Side chains at the interface of a minibinder and a DUF4265 protein

A protein surface that mixes aromatic rings, acidic side chains and exposed backbone poses an awkward problem: a binder must cover the greasy parts without stranding polar groups away from both water and a hydrogen-bond partner. The DUF4265 domain-containing protein from Micromonosporaceae presented such a site, built from strands and loops, to a 66-residue minibinder. All structures here were predicted, and every binding outcome was computed from them rather than measured.

Target sequence: MTVVQVHFDLPVEHGGWPPVTVESLRAEPVGDDVVRLSGPPRFAFGVSSGDLIRVERDADGRHWATELVAWSGRCTIRVVPFGSGPLRGSLQRVLDAFELFGVCGEGIQQYGIVTLDVPADADLTGVQRVLRTGARDGWWDYEEGCVGDAWLAAAPG

Starting binder: MSERISWYPGEGEENESGLARVYRKRFELAYDYFPEELDGVNVAGNEEALAEFRELYQIAEERRAQ

Folding the sequences together gives this model.
Amino acid sequence: MTVVQVHFDLPVEHGGWPPVTVESLRAEPVGDDVVRLSGPPRFAFGVSSGDLIRVERDADGRHWATELVAWSGRCTIRVVPFGSGPLRGSLQRVLDAFELFGVCGEGIQQYGIVTLDVPADADLTGVQRVLRTGARDGWWDYEEGCVGDAWLAAAPG
Amino acid sequence: MSERISWYPGEGEENESGLARVYRKRFELAYDYFPEELDGVNVAGNEEALAEFRELYQIAEERRAQ
């Protein structure tokens, strides 16, 4: 199994987020200029684990993402638990809150965020209810890094 | 096409990053307490600036909570 790094260009923002200008993700080559992402991004939007990405090599041999070829159907959700909230900023407790949905993820302690990898066949309404209830009740804020029509159709209200 | 595209929504767009919103509010709080230390500071692509900002934010948050 060959693993390559694919680089995603991100804009620079003053005094804000994201904390990097390029995000590198692990991927497997699956075609001439196409790779499959091995996991969800921490910062990039519009891509999820398992996505097929078209790449170009630069003069140094780095692979740069140029186009989404095919979405895997998985959603990328990112969560920031508030230190003042009931989870007391715990990244593990965020992961625990979604475990029963078959949602996996990673806590990134350096940035105080959790990236969630939501399978296409997960209970999307249930996941969204937990996210929205937590945001309403001051547990966390969250963002939809990459979602699709099924997610949008499953949204409460 | 060989033109690199951005994989991040622009500031002020309708789909603005929720995490960007959280960290912007944190910067504003830290700036209220440490304007001289944070004036003109850009943390993107700068790990040292990010670490200093987070330290100042923690101090500011403790002061606000009193």

Each variant was made from the working design, the best one up to that point, and compared with it.

The first change was L19->H, in the binder's first helix. The leucine lay against target W17, R78, V80, I113 and E143, and its backbone hydrogen-bonded to E143. The variant was predicted to bind more weakly and was set aside. It could not be placed reliably on the target, but a polar, rigid ring was plausibly a poor substitute for leucine in this largely nonpolar patch.

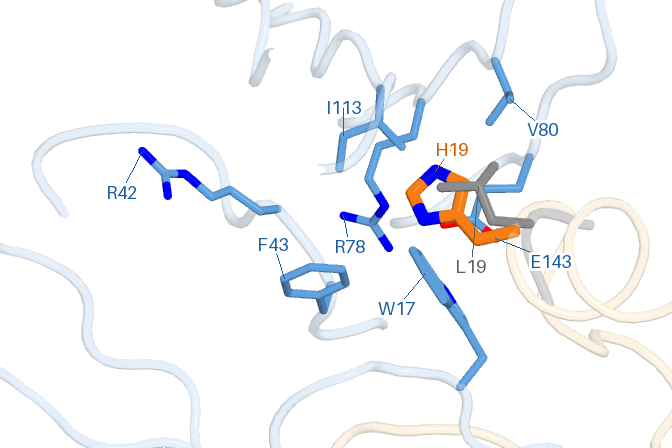
Binder L19->H near target W17, R78, V80, I113 and E143, with the old side chain gray, the new one orange and target residues blue. The close-ups each come from a single predicted structure, whose polar contacts are dashed; a bond that most other predictions lack is treated as absent in the text.

Next, V22->I was paired with N42->D. Binder V22, in the first helix, rested on target V80 and D141, while the binder's loop residue N42 grazed target V12 and E13. Predicted binding was about the same, and neither change was kept. The isoleucine retained only the D141 contact, the aspartate had no consistent partner, and binder F27 left target G15. The larger branched side chain seemed to be tolerated without adding anything.

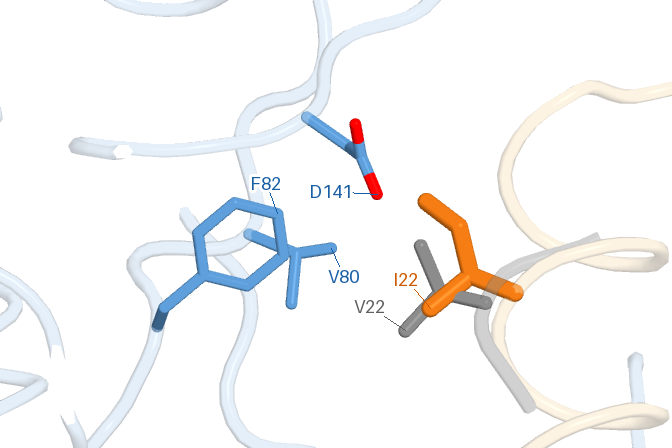
Binder V22->I beside target V80, F82 and D141.

In the binder's second helix, L50->V shortened a side chain that sat on target P19 and Y111. By the model, this variant was about as likely to bind as the working design, so leucine stayed. Valine reached the same residues, which may explain the tolerance. Elsewhere, binder R54 gained contact with target Y111, while binder Y8 and F27 lost target L10 and G15, respectively.

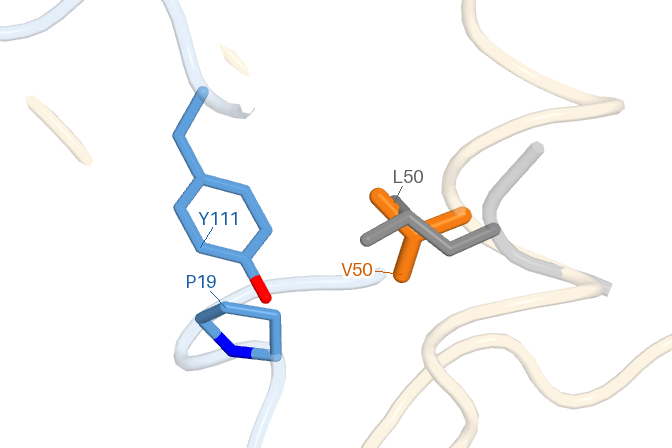
Binder L50->V with target P19 and Y111.

Another variant combined W7->R with N42->D. The tryptophan, in the binder's opening loop, nestled among target F8, V47, A65 and E67 and hydrogen-bonded to the target backbone at D9, F45 and A65; the asparagine only brushed target V12 and E13. The pair was less likely to bind, by the model, and was dropped. No dependable arrangement of the complex emerged. Trading a broad aromatic ring for a flexible cation was the likelier cause, since N42->D had been tolerated in other company, though W7->R was not tested alone.

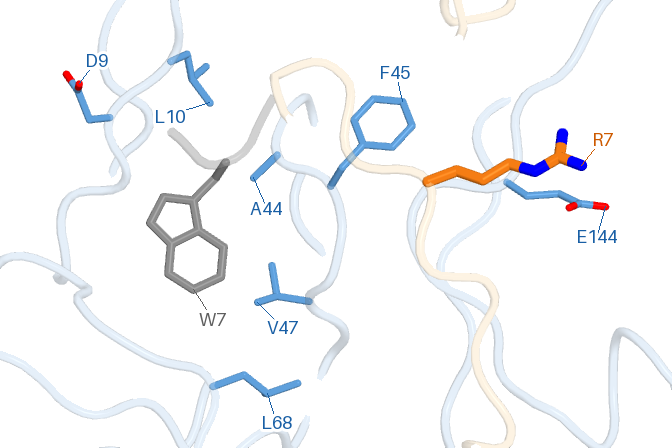
Binder W7->R, overlaid on the earlier design's pose, near target D9, F45, V47 and L68.

Nearer the binder's amino terminus, R4->S removed a long side chain that leaned on target W64. The prediction hardly moved, and arginine was retained. Serine made only glancing contact with target D9, while binder I5 settled against target T66. The arginine's contact was apparently dispensable, or offset by its neighbor's.

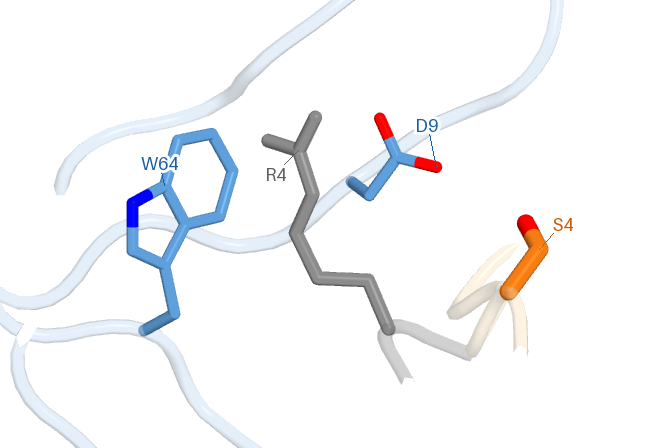
Binder R4->S alongside target D9 and W64.

Just before the binder's first helix came S17->T. The serine touched target F45 and hydrogen-bonded to target E143. This variant was predicted to bind more tightly and became the working design. Threonine preserved both interactions, while binder Y23 picked up target G16 and binder F27 lost target G15. Its extra methyl group may have restricted the loop or fitted more snugly against the aromatic ring, without sacrificing the hydroxyl.

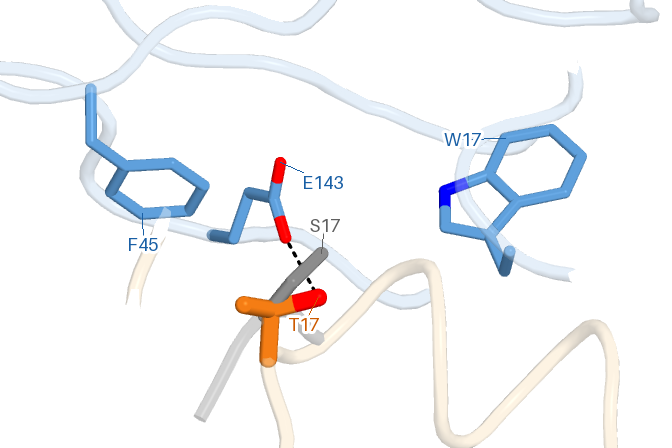
Binder S17->T among target W17, F45 and E143.

With L19->K, a lysine replaced the binder leucine seated against target W17, V80, I113 and their neighbors. Predicted binding was far weaker, and leucine remained. The model found no trustworthy placement for the variant. Burying a charged amine among nonpolar side chains probably cost too much, even with target D141 and E143 nearby.

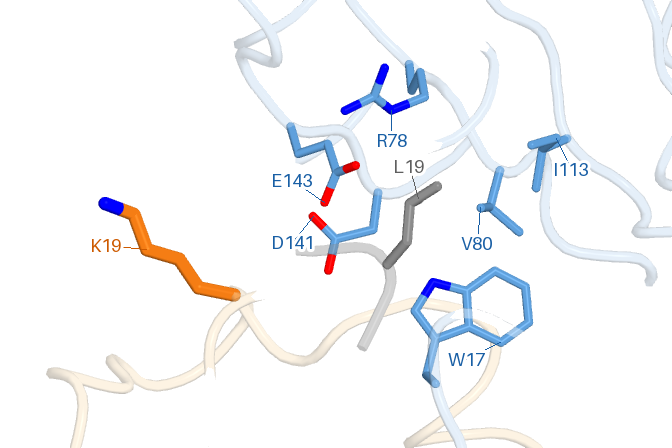
Binder L19->K, overlaid on the earlier design's pose, with target W17, R78, V80, I113, D141 and E143.

The change R54->Y altered a residue in the binder's second helix that hydrogen-bonded to the backbone of target Q109 and Q110. Binding was neither more nor less likely, by the model, and the change was not adopted. Tyrosine gave up those bonds and skimmed target W17, Q110 and Y111. Hydrogen bonds at a surface compete with water, so these may have been worth little.

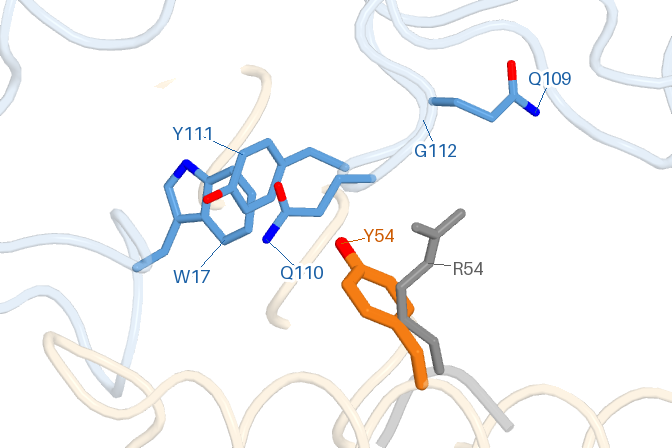
Binder R54->Y near target W17, Q109, Q110 and Y111.

R21->M and G45->A arrived together. Binder R21, in the first helix, formed a salt bridge with target D141, and binder G45, in the loop between the helices, made a backbone hydrogen bond with target P19. The variant was much less likely to bind, by the model, and was discarded. Its position on the target was too uncertain to yield contacts. Methionine cannot form a salt bridge, and alanine disfavors some backbone shapes open to glycine, so either change or both could have been responsible.

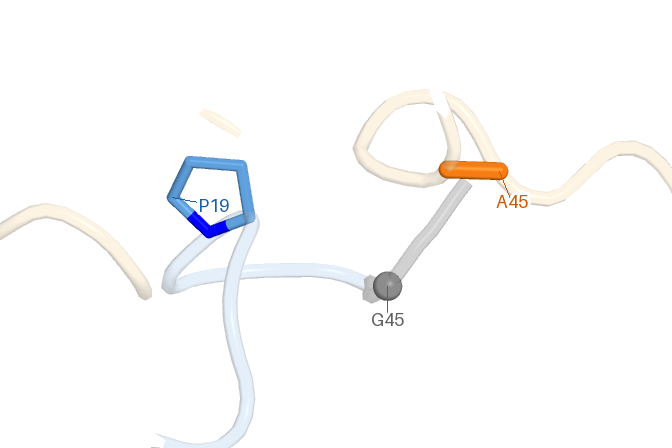
Binder G45->A, overlaid on the earlier design's pose, beside target P19.

At the start of the binder's first helix, G18->P replaced a glycine whose backbone hydrogen-bonded to target E143. Tighter binding was predicted, and proline was carried forward. Having no amide hydrogen, it could not donate such a bond, but its ring lay against target Y142 and E143. Binder L19 also exchanged target R78 for Y142. Proline often suits the first turn of a helix, so added stiffness and contact surface may have outweighed the lost bond.

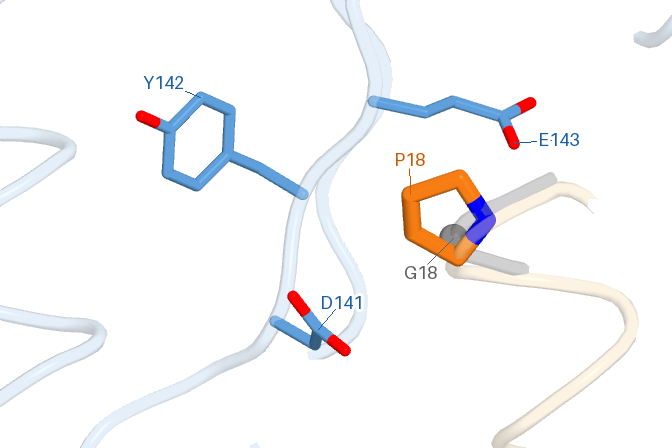
Binder G18->P with target D141, Y142 and E143.

The following variant carried Y8->I and E47->L. In the opening loop, binder Y8 contacted target L10, P18 and F45; in the second helix, binder E47 just reached target Q110. Together the changes were predicted to weaken binding, and both were left behind. Isoleucine kept the tyrosine's partners and added target P11, and leucine met target Q110 and Y111. However, binder W7 lost its hydrogen bond to target A65 while gaining contact with target A44, and binder P18 and L19 lost target Y142 and I113, respectively. Local gains may have come at the expense of the wider fit, though neither change could be singled out.

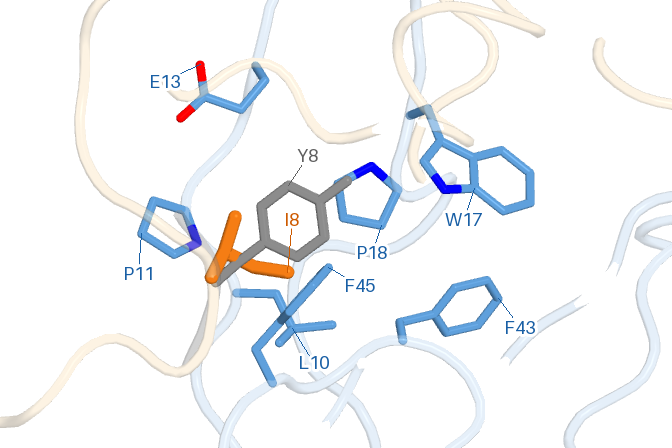
Binder Y8->I among target L10, P11, P18, F43 and F45.

S6->K was then tried with L19->I. The binder's loop serine touched target P11, and the leucine now met target W17, V80, I113, Y142 and E143. Predicted binding was essentially unchanged, so the working design stood. Lysine lay along target D9 and L10 and formed a salt bridge with D9. Isoleucine occupied much the same patch as leucine, reaching target R78 instead of Y142 and keeping the backbone bond to E143. A similarly sized hydrocarbon seemed acceptable here, at least in this pairing.

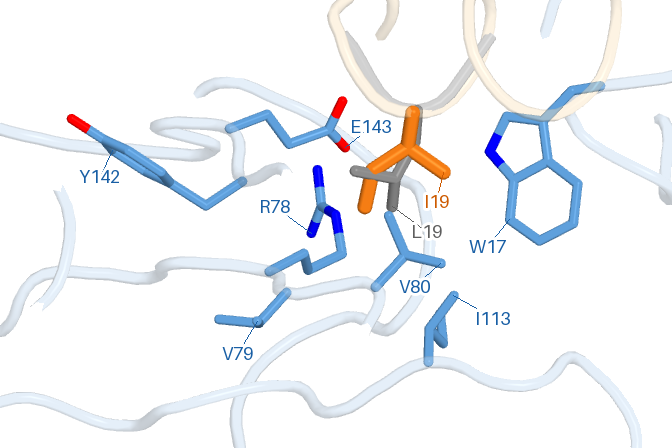
Binder L19->I against target W17, R78, V80, I113, Y142 and E143.

One variant brought together D32->E, N42->D and L50->F. Binder D32, in the first helix, had no lasting target contact, binder N42 grazed target E13 and G16, and binder L50 rested on target Y111. By the model, the combination was more likely to bind, and all three changes entered the working design. Neither new acid engaged the target consistently, whereas phenylalanine spanned target W17, P19 and Y111. Binder Y23 also gained a hydrogen bond to the backbone of target Y111 and lost target G16. Fuller coverage of this ring-rich surface was a reasonable explanation, although L50->F was not isolated.

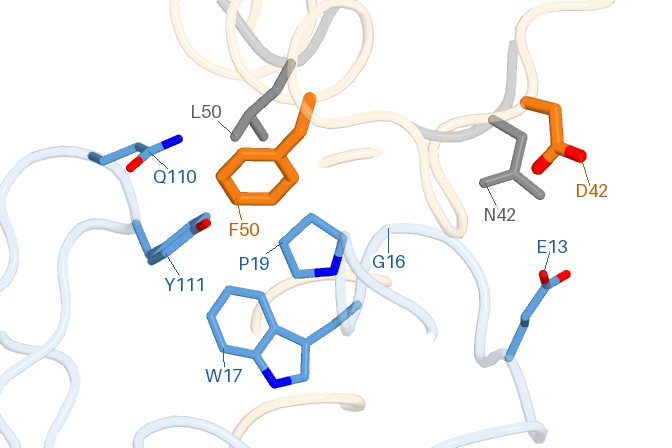
Binder L50->F and N42->D with target E13, G16, W17, P19 and Y111.

Next came G10->D, P18->E and L19->M. The binder's loop glycine lightly touched target V12 and H14, its proline sat on target Y142 and E143, and its leucine covered the patch around target W17, V80 and I113. The variant was predicted to bind more weakly and was not kept. Aspartate found no regular partner, glutamate made a backbone bond to target E143 but lay close to the negatively charged target D141, and methionine missed target I113. Binder A20 and V22 also lost target W17 and F82, respectively. Charge repulsion and looser packing may both have contributed.

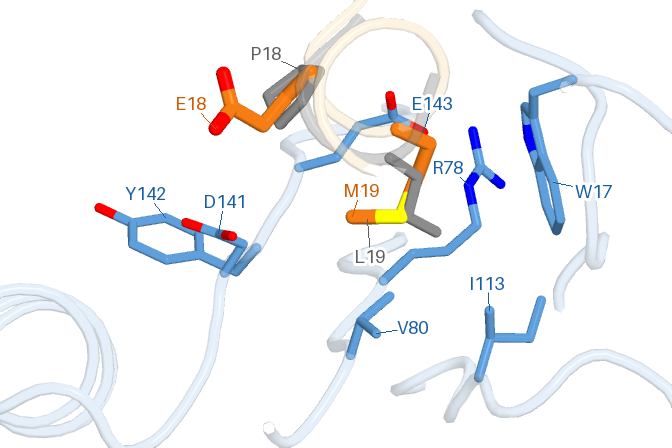
Binder L19->M and P18->E near target W17, V80, I113, D141, Y142 and E143.

D42->N was combined with R54->Y. The binder's aspartate had no stable partner on the target, and its arginine bonded to the backbone of target Q109 and Q110. This pair was predicted to bind more tightly, and both changes were kept. Asparagine hydrogen-bonded to the backbone of target E13, while tyrosine only skirted target Q109 through G112. Binder R26 and A44 gained hydrogen bonds to the target backbone at P81 and G15, respectively, and binder G45 switched its backbone bond from target P19 to P18. A better-seated loop between the helices may explain the gain. R54->Y alone had been neutral, but in a different background, so the credit could not be divided.

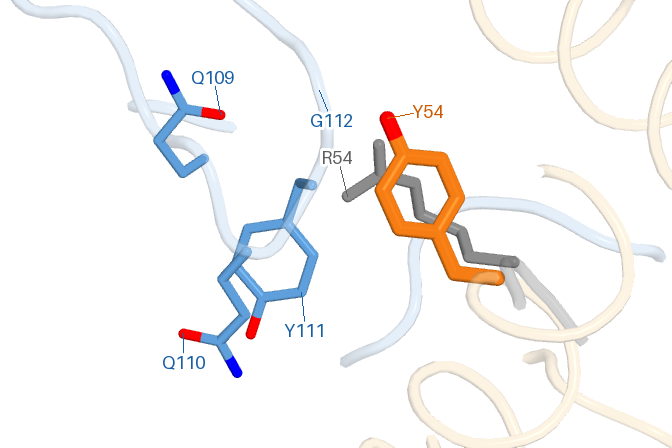
Binder R54->Y beside target Q109, Q110, Y111 and G112.

In the binder's opening loop, I5->L moved the branch point of a side chain resting on target T66. The model found binding about equally likely, and isoleucine stayed. Leucine made only faint contact with target D9 and T66, suggesting that close packing here mattered little.

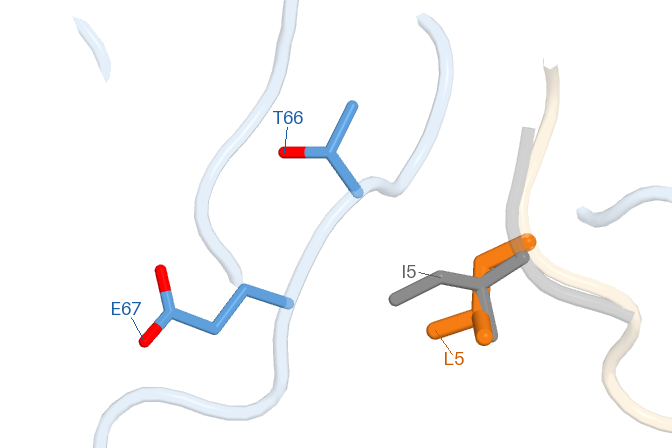
Binder I5->L near target T66 and E67.

The best design overall was the variant made with D42->N and R54->Y. It differed from the start by S17->T, G18->P, D32->E, L50->F and R54->Y, binder position 42 having returned to asparagine. By the model, it was far more likely to bind than the starting design, and its interface was predicted with confidence.

Final binder: MSERISWYPGEGEENETPLARVYRKRFELAYEYFPEELDGVNVAGNEEAFAEFYELYQIAEERRAQ

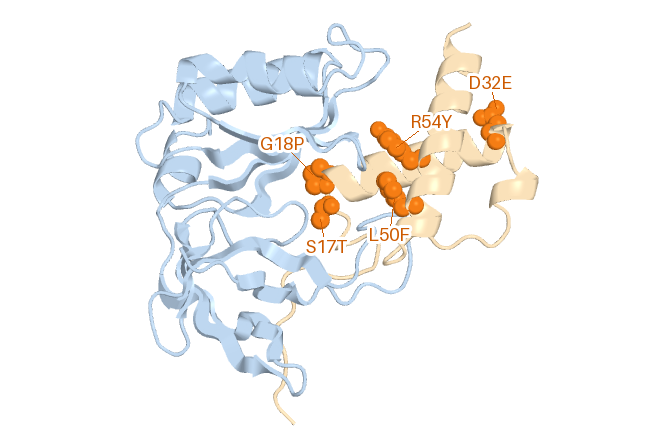
The whole final complex, with the target pale blue, the binder pale orange and side chains that differ from the start shown as orange spheres.

Taken together, the predictions favored a branched hydrocarbon at binder position 19, leucine or perhaps isoleucine, against target W17, V80 and I113. Just before it, they preferred threonine at 17 to hydrogen-bond with target E143 and proline at 18 to lie on target Y142 and E143. On the less direct evidence of combined changes, they favored aromatic side chains at binder W7, Y8 and F50, a salt bridge from binder R21 to target D141, and a binder loop with N42 and G45 that could hydrogen-bond to the target backbone. Binder positions 4, 5 and 54 tolerated the substitutions tried. The predictions argued most directly against histidine or lysine at binder position 19, and more tentatively against arginine at 7, an acid at 18 near target D141, or giving up binder R21 and G45 together.